Scientist: The target is the FAD-binding FR-type domain of maize nitrate reductase [NADH] 1: REKIHCRLVGKKELSRDVRLFRFSLPSPDQVLGLPIGKHIFVCASIEGKLCMRAYTPTSMVDEIGHFDLLVKVYFKNEHPKFPNGGLMTQYLDSLPVGSYIDVKGPLGHVEYT

The starting antibody Fv, with its heavy (HC) and light (LC) chains each numbered sequentially, is: VH: QVQLVQSGAEVKKPGASVKVSCKAFGYTFIFYFIHWVRQAPGQGLEWVGWIFPLAGITNYAQKFQGRVTMTRDTSISTAYMELSRLRSDDTAVYYCARDNMRRIEQDDLVYWGQGTMVTVSS VL: DIQMTQSPSSVSASVGDRVTIACRASQSIGTNLNWYQQRPGKAPQLLIYAASNLQSGVPSRFSGSGSGTDFTLTINSLQPEDFATYYCQQYYDNRSTFGGGTKLEIK

The predicted pose of the binder on its target:
Amino acid sequence: REKIHCRLVGKKELSRDVRLFRFSLPSPDQVLGLPIGKHIFVCASIEGKLCMRAYTPTSMVDEIGHFDLLVKVYFKNEHPKFPNGGLMTQYLDSLPVGSYIDVKGPLGHVEYT
Amino acid sequence: QVQLVQSGAEVKKPGASVKVSCKAFGYTFIFYFIHWVRQAPGQGLEWVGWIFPLAGITNYAQKFQGRVTMTRDTSISTAYMELSRLRSDDTAVYYCARDNMRRIEQDDLVYWGQGTMVTVSS
Amino acid sequence: DIQMTQSPSSVSASVGDRVTIACRASQSIGTNLNWYQQRPGKAPQLLIYAASNLQSGVPSRFSGSGSGTDFTLTINSLQPEDFATYYCQQYYDNRSTFGGGTKLEIK
Repeated sequence: REKIHCRLVGKKELSRDVRLFRFSLPSPDQVLGLPIGKHIFVCASIEGKLCMRAYTPTSMVDEIGHFDLLVKVYFKNEHPKFPNGGLMTQYLDSLPVGSYIDVKGPLGHVEYT
Repeated sequence: QVQLVQSGAEVKKPGASVKVSCKAFGYTFIFYFIHWVRQAPGQGLEWVGWIFPLAGITNYAQKFQGRVTMTRDTSISTAYMELSRLRSDDTAVYYCARDNMRRIEQDDLVYWGQGTMVTVSS
Repeated sequence: DIQMTQSPSSVSASVGDRVTIACRASQSIGTNLNWYQQRPGKAPQLLIYAASNLQSGVPSRFSGSGSGTDFTLTINSLQPEDFATYYCQQYYDNRSTFGGGTKLEIK
């Protein structure tokens, strides 16, 4: 499955722990084209380990040149079941604008009726 | 065509609350911020806050903290602004406006509702 | 909150004149500034976004400039339909504020 490299172009703090991220697609004329009920996977090397997490974009599937992710950040020592918090969400929150992520799509299943 | 249609004029007494609605047409409601902006008669524009309808997350101007509540009903593509403990200086036209989100950090208020006059008088 | 100061509060000018309206922020806001036109009895309309970019459908006689704390809106060759009030708006800190407005009166 082919990875695409997407650049972080915008980041908005909606609340203390919720972020809206905008990533550019490799070409400004490109669309993500994700079918309803499908996910993309964000791939990153975090603390020397390959991590992959599924996200559903929070933008129109036909948006040209970008997609958005709504992400709840799980910080350290705020979640009893995850004392170290969420690795991927904290990683995403740490990225400066201009950074790249790797994205693979789609692996979700939706029964079309 | 993107369109925002607001509820009708309201007359209220001091101490009451008012709830203004803003119904969205022509776009996918949950993906765009809705801002509320008011204008007292003969005065300038004053930003009240925004709501992001997908998440229901709000951000209010400091002046309105504790008195304003913004909500939405995604099933009917409608945003609401409720202002409580009204006083005479809350008399204003209240507008909703959609952020175009041309850039995610940018307020980009291209589409506006027609405005709702709220009059607070004893 | 970031304070936005507009000047002048009103201006009278003739058709064909060049008019300049200023907006100053209480701290640097980069280019996070919009300009709006509001005609009497109407909702505001976006004219300029990100300090200097013309909104679609806005006549080219309008232009914006500035960054940091000092911003200007310029109207070249003033037309009768430009009789309106003009507002700047900052959005740097996720809590937007508007300037006090400048009323443009056509002689």

All structures and binding outcomes here are computed predictions rather than measurements.

Does HC p.Thr58Phe bind better or worse than the starting design?

Colleague: Worse; predicted binding drops. In CDR-H2, Thr58 grazes target Leu14, while phenylalanine finds no steady partner. HC Trp50 loses target Lys12, and HC Glu105 loses target Gly10 and Lys11, suggesting that the added bulk disturbs the fit elsewhere.

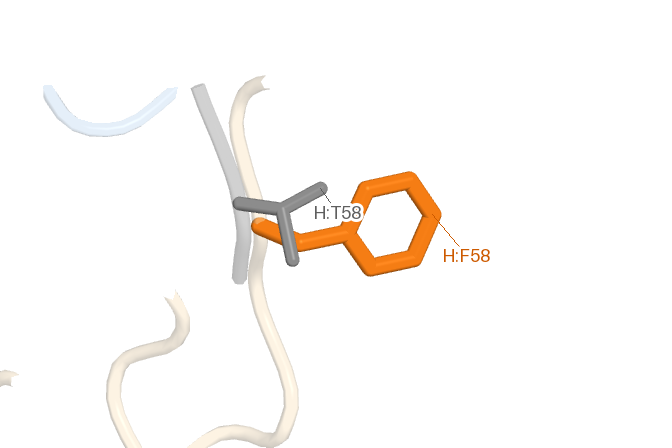
HC p.Thr58Phe is shown with the old side chain gray and the new one orange; target residues, blue in close-ups, are too distant to appear here. Each close-up shows one of several predicted models, with close polar atoms joined by dashes; a bond that most other predictions lack is treated as absent in the text.

Scientist: Is complex formation favoured or disfavoured by HC p.Ile30Thr + p.Phe31Gly + p.Leu54Phe?

Colleague: Neither; it is predicted to be about the same. HC Gly31 gives up the ring's packing against target Thr58, Ser59 and Met60. However, HC Thr30 gains a hydrogen bond to the target Thr58 backbone, and HC Phe54 reaches beyond that residue to target Thr56, Pro57 and Leu70. Gains and losses may cancel, and the starting design stays.

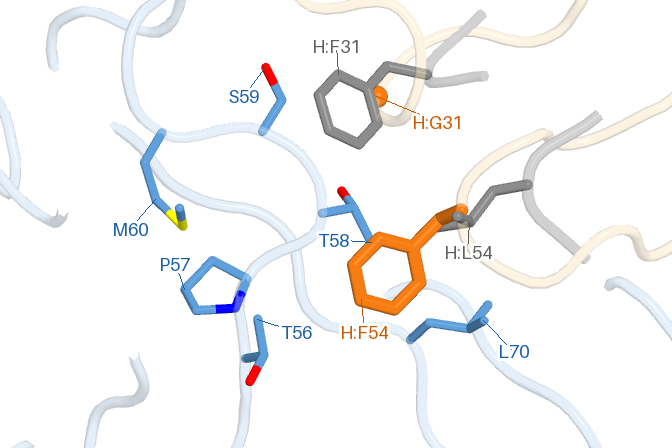
HC p.Phe31Gly + p.Leu54Phe appears with target Thr56, Pro57, Thr58, Ser59, Met60 and Leu70.

Scientist: How does HC p.Phe33Asp rank against the best design so far?

Colleague: Far below it in predicted binding. This CDR-H1 ring lies against target Lys12, Leu14 and Leu20. The variant cannot be placed reliably, so its contacts are unknown, but a short, charged side chain probably suits those leucines poorly.

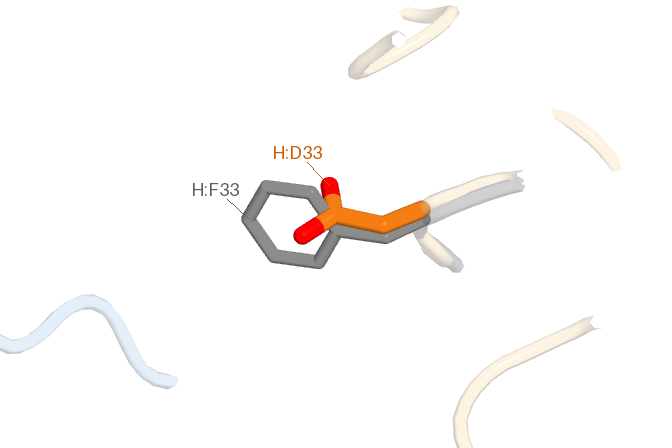
HC p.Phe33Asp is shown with the old binder overlaid on the new pose and no target residue near enough to draw.

Scientist: Does HC p.Leu54Phe alone bind better or worse?

Colleague: Worse, by the prediction. Either side chain at this CDR-H2 position rests on target Thr58. HC Ile57 gains target Leu70, but HC Trp50, Phe52 and Glu105 lose packing with target Lys12, Leu14 and Gly10, respectively. In this setting the ring seems to fit at other residues' expense.

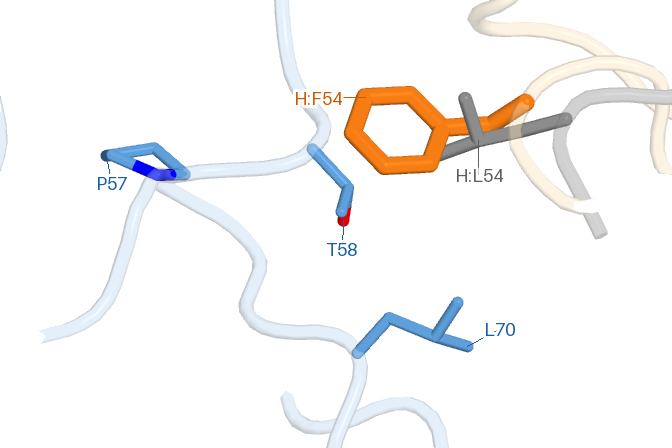
HC p.Leu54Phe appears with target Pro57, Thr58 and Leu70.

Scientist: Does HC p.Phe33Ala + p.Arg103Glu favour complex formation?

Colleague: Formation is predicted to be strongly disfavoured. The edits remove the ring covering target Lys12, Leu14 and Leu20 and reverse a CDR-H3 charge that skims target Arg22. No dependable pose emerges. Losing the ring is a plausible cause, given the aspartate result, but this trial does not separate the edits.

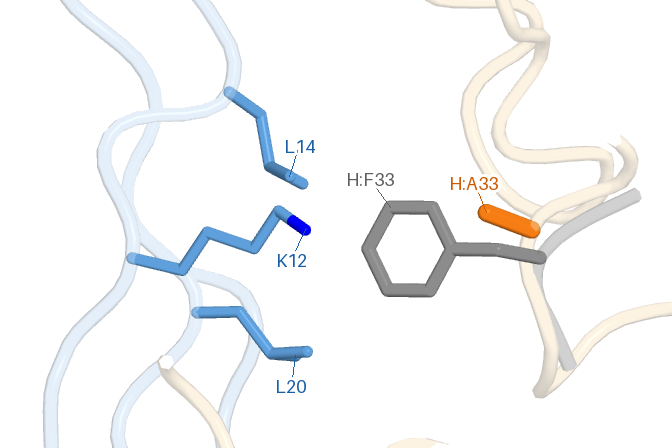
HC p.Phe33Ala appears with target Lys12, Leu14 and Leu20.

Scientist: Where does HC p.Phe31Gly rank by itself?

Colleague: Below the starting design in modelled binding. Packing along target Thr58, Ser59 and Met60 shrinks to a faint touch on Met60. HC Tyr32 picks up target Met60 and Asp62, but HC Phe33 and Phe52 both lose target Leu20, which may be the greater cost.

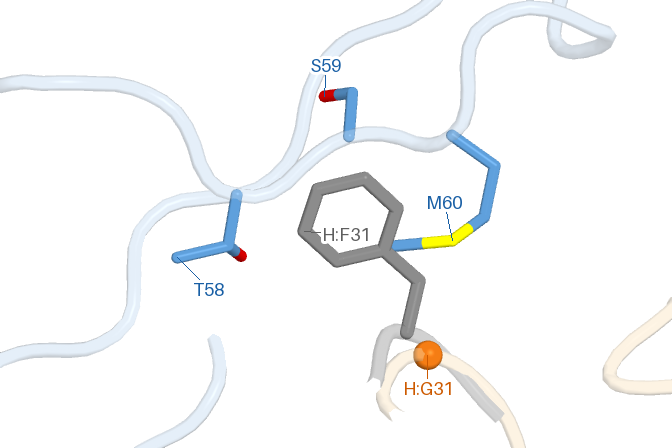
HC p.Phe31Gly appears with target Thr58, Ser59 and Met60.

Scientist: Is binding better or worse with HC p.Ile30Thr + p.Leu54Phe?

Colleague: Worse; computed binding falls. Neither residue at HC position 30 engages the target steadily here. HC Phe54 adds target Leu70 to the existing Thr58 contact, but HC Thr28 loses target Met60 and HC Glu105 loses target Gly10. The extra packing apparently fails to compensate.

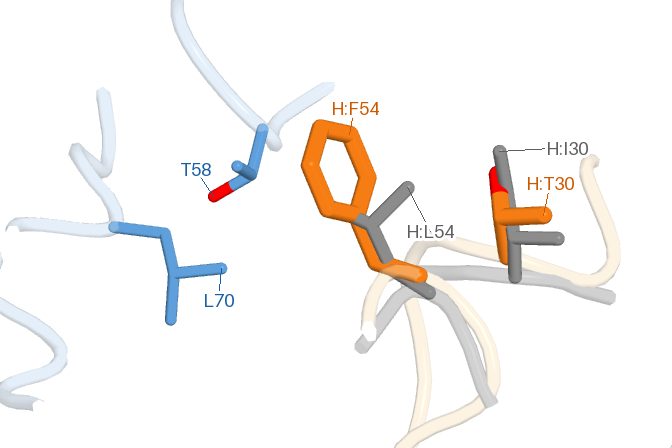
HC p.Ile30Thr + p.Leu54Phe appears with target Thr58 and Leu70.

Scientist: Is the complex favoured or disfavoured by HC p.Ile57Trp?

Colleague: Heavily disfavoured, in the prediction. The CDR-H2 isoleucine nestles against target Leu14 and Val18, whereas the tryptophan variant has no trustworthy placement. Both side chains are hydrophobic, so size or shape is the likelier problem.

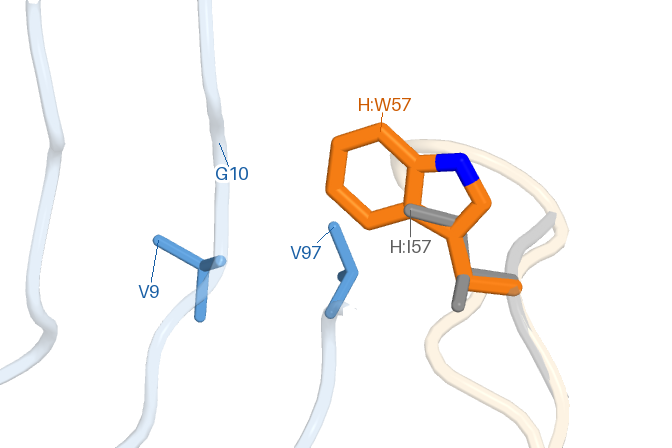
HC p.Ile57Trp is shown with the old binder overlaid on the new pose, alongside target Val9, Gly10 and Val97.

Scientist: How does HC p.Leu54Phe + p.Gln106Glu + p.Asp107Ile rank?

Colleague: Slightly above the starting design in predicted binding, making it the best design so far. HC Phe54 keeps target Thr58 and adds Leu70. In CDR-H3, Ile107 gives up the aspartate's salt bridge to target Lys12, while Glu106 brushes that lysine where glutamine had no steady contact. Since HC Phe54 alone ranks worse, the CDR-H3 pair seems to help, though the contacts don't show how. All three edits carry forward.

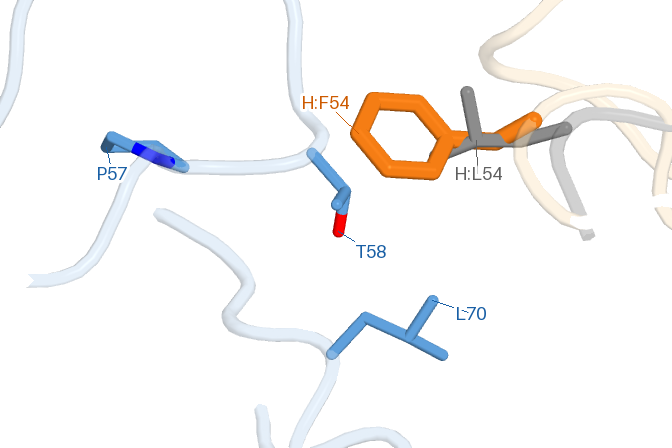
HC p.Leu54Phe is drawn beside target Pro57, Thr58 and Leu70.

Scientist: On that design, does HC p.Phe31Trp bind better or worse?

Colleague: Worse; binding is expected to drop. Tryptophan covers target Thr58, Ser59 and Met60 just as phenylalanine does. The larger ring gains no partner, and the contacts leave the decline unexplained.

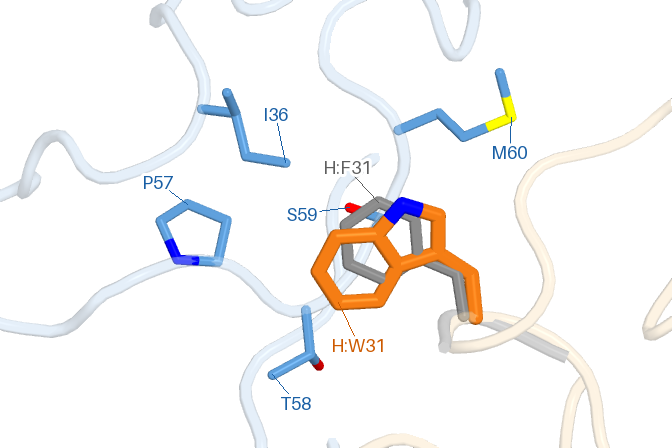
HC p.Phe31Trp appears with target Ile36, Pro57, Thr58, Ser59 and Met60.

Scientist: What does HC p.Phe31Gly do to complex formation in this background?

Colleague: It is predicted to favour it, and joins the best design so far. The ring's packing gives way to a light touch on target Thr58, while HC Phe52 gains that threonine and HC Ile57 gains target Leu70. Glycine hurts when HC position 54 is leucine, but helps here and when added to HC Thr30 and Phe54. I infer that rings at HC positions 31 and 54 compete for room around target Thr58, so removing the first lets CDR-H2 settle.

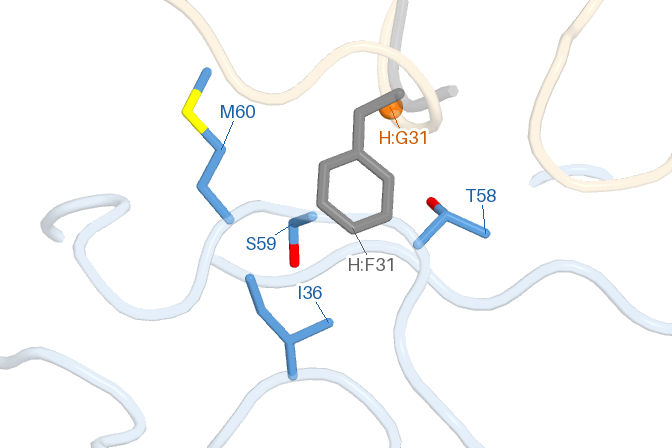
HC p.Phe31Gly appears with target Ile36, Thr58, Ser59 and Met60.

Scientist: Where does HC p.Ile104Gln rank?

Colleague: Far below the best design so far, as modelled. This CDR-H3 isoleucine sits across the target's strands, touching Gly10, Lys11, Lys12, Leu20, Phe21 and Arg22. Glutamine keeps all but Phe21 and adds a hydrogen bond to the target Leu20 backbone. However, hydrogen bonds from HC Arg102 to target Arg22 and from LC Asn94 to target Lys12 disappear. Burying an amide means stripping away its water, a cost the new bond probably doesn't repay.

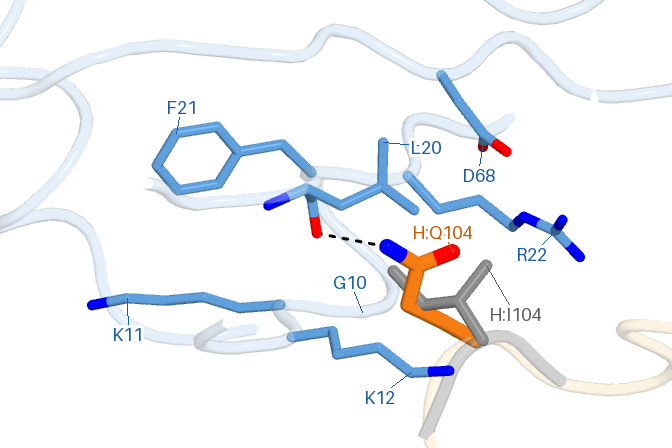
HC p.Ile104Gln appears with target Gly10, Lys11, Lys12, Leu20, Phe21 and Arg22.

Scientist: Does HC p.Trp50Gln bind better or worse?

Colleague: Neither; predicted binding is about the same, and the edit is not kept. The CDR-H2 tryptophan leans on target Leu14, while glutamine only grazes target Lys12. HC Ile104 and LC Asn94 also lose hydrogen bonds to that lysine. The ring appears dispensable here, though the contacts don't explain why these losses cost so little.

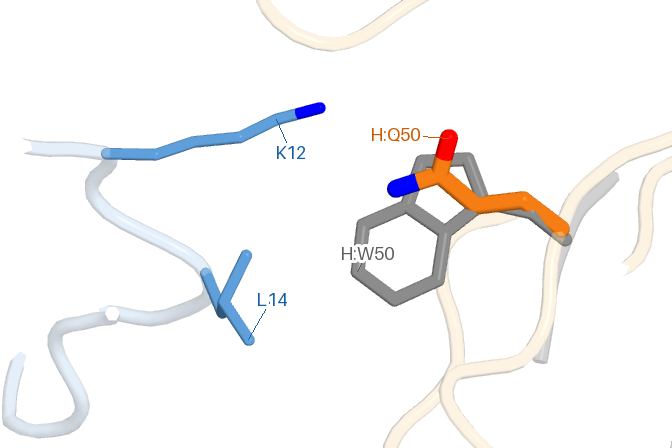
HC p.Trp50Gln appears with target Lys12 and Leu14.

Scientist: Is formation favoured or disfavoured by HC p.Ile104Trp + p.Ile107Gln?

Colleague: Strongly disfavoured, according to the prediction. HC Trp104 retains the isoleucine's partners and adds a hydrogen bond to the target Lys11 backbone, while HC position 107 loses a marginal contact with target Lys12. Elsewhere, HC Phe54 loses target Leu70, and HC Arg102 and LC Asn94 lose hydrogen bonds. The bulky indole may shift the interface, but neither edit is isolated.

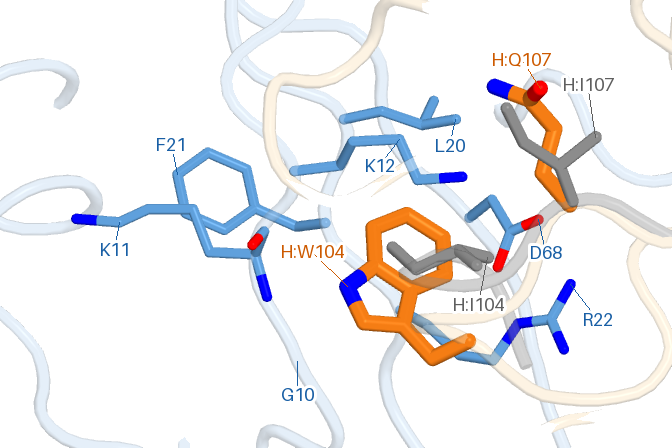
HC p.Ile104Trp + p.Ile107Gln appears with target Gly10, Lys11, Lys12, Leu20, Phe21 and Arg22.

Scientist: How does HC p.Leu109Phe + LC p.Ser96Ala rank?

Colleague: Slightly above the best design so far in computed binding, so both edits carry forward. These positions, in CDR-H3 and CDR-L3, make no lasting target contact before or after, and HC Arg102 loses its backbone hydrogen bond to target Arg22. The contacts don't account for the gain; an effect on loop shape is one possibility.

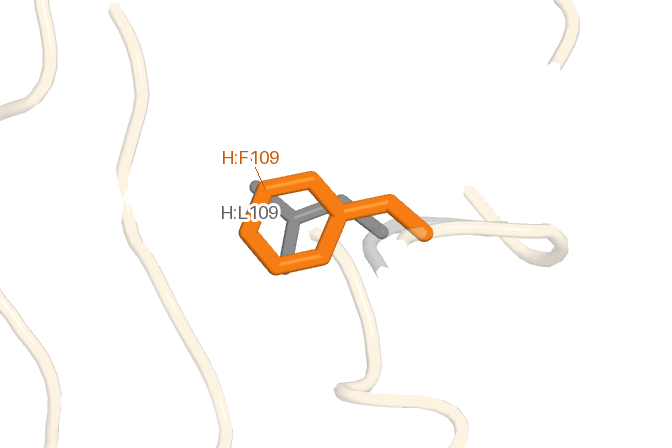
HC p.Leu109Phe is shown with no target residue near enough to draw.

Scientist: Does HC p.Phe52Tyr + p.Ile57Trp bind better or worse?

Colleague: Far worse; predicted binding falls sharply. HC Tyr52 keeps the ring's contacts with target Leu20, Thr58 and Leu70 and adds a hydrogen bond to that threonine. HC Trp57 holds target Val18 but loses Leu70, and LC Asn94 loses its hydrogen bonds to target Lys12 and Glu13. The tryptophan is suspect, given its earlier result alone, but the tyrosine may contribute.

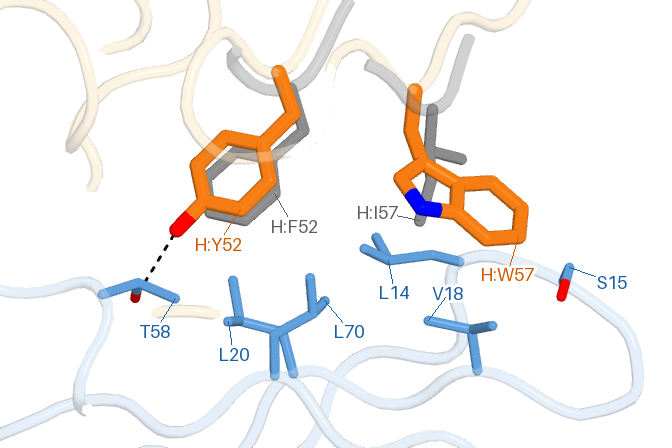
HC p.Phe52Tyr + p.Ile57Trp appears with target Leu14, Ser15, Val18, Leu20, Thr58 and Leu70.

Scientist: What does HC p.Phe33Glu + HC p.Ile57Pro + LC p.Asn94Lys do to complex formation?

Colleague: It is expected to disfavour it greatly, and the bound arrangement is uncertain. Glutamate replaces the ring over target Leu14 and Leu20, proline replaces the isoleucine against target Val18 and Leu70, and lysine replaces a hydrogen-bond partner of target Lys12. Charge burial, backbone strain and repulsion could each play a part.

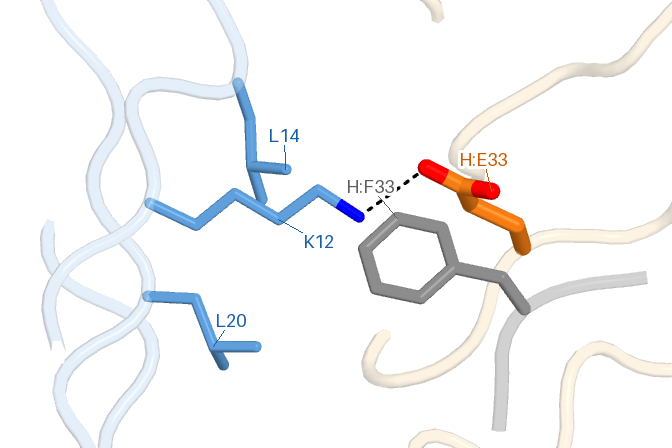
HC p.Phe33Glu appears with target Lys12, Leu14 and Leu20.

Scientist: Where does HC p.Ile30Gln + LC p.Asn94Leu rank?

Colleague: Level in predicted binding with the best design so far, which stays. Either residue at HC position 30 merely skims target Thr58. LC Leu94 gives up the hydrogen bonds to target Lys12 and Glu13, but still rests against that lysine and adds target Leu14. Nonpolar packing may substitute for the polar bonds.

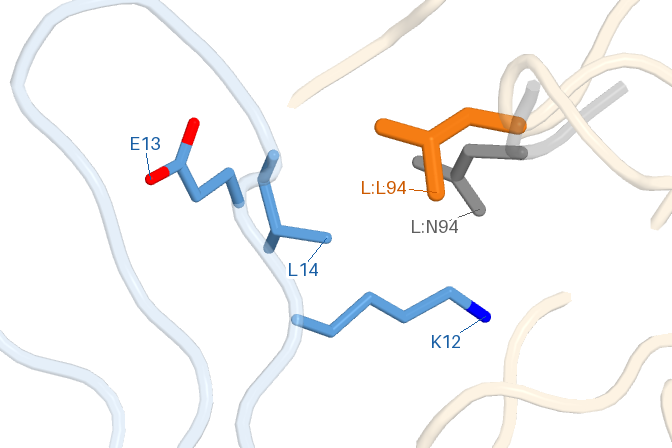
LC p.Asn94Leu appears with target Lys12, Glu13 and Leu14.

Scientist: Is binding better or worse with HC p.Tyr27His?

Colleague: Neither; modelled binding is about the same, so tyrosine stays. Its faint contact with target Asp62 vanishes with histidine. HC Thr28 gains target Ile36, and LC Asn94 loses its hydrogen bond to target Lys12. This CDR-H1 position seems peripheral.

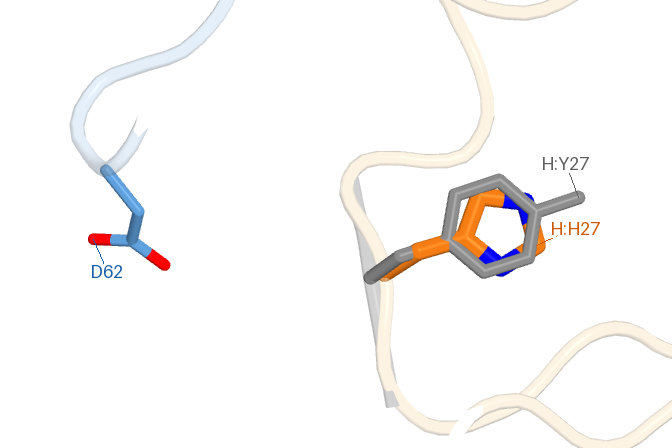
HC p.Tyr27His appears with target Asp62.

Scientist: Which design ranks best overall?

Colleague: The one carrying HC p.Phe31Gly + p.Leu54Phe + p.Gln106Glu + p.Asp107Ile + p.Leu109Phe + LC p.Ser96Ala. It has a confidently modelled interface and is predicted to bind far better than the start.

Its sequence is: VH: QVQLVQSGAEVKKPGASVKVSCKAFGYTFIGYFIHWVRQAPGQGLEWVGWIFPFAGITNYAQKFQGRVTMTRDTSISTAYMELSRLRSDDTAVYYCARDNMRRIEEIDFVYWGQGTMVTVSS VL: DIQMTQSPSSVSASVGDRVTIACRASQSIGTNLNWYQQRPGKAPQLLIYAASNLQSGVPSRFSGSGSGTDFTLTINSLQPEDFATYYCQQYYDNRATFGGGTKLEIK

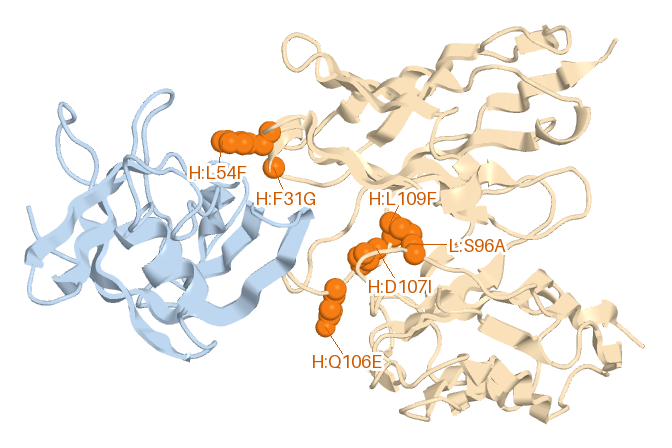
The whole final complex shows the target in pale blue and the binder in pale orange, with side chains that differ from the start as orange spheres.

Scientist: What does this target want from a binder?

Colleague: The predictions favour closely fitting hydrophobic side chains across its strands. The clearest cases are the HC Phe33 ring over target Lys12, Leu14 and Leu20, the branched HC Ile57 against target Val18 and Leu70, and HC Ile104 against target Gly10, Lys11, Leu20 and Arg22. HC Phe52 and Phe54 add aromatic cover over target Thr58 and Leu70, with the latter ring doing best alongside glycine at HC position 31.

Hydrogen bonds surround that core, linking HC Thr28 to target Asp62, HC Tyr32 to target Glu63, the HC Met101 backbone to target Arg22, and LC Asn94 to target Lys12 and Glu13. There appears to be some freedom at HC positions 27, 30 and 50 and at LC position 94.

The predictions argue against small or charged residues at HC position 33, tryptophan at HC positions 31 and 57, and glutamine or probably tryptophan at HC position 104. They favour preserving the nonpolar fit over adding a hydrogen bond within it.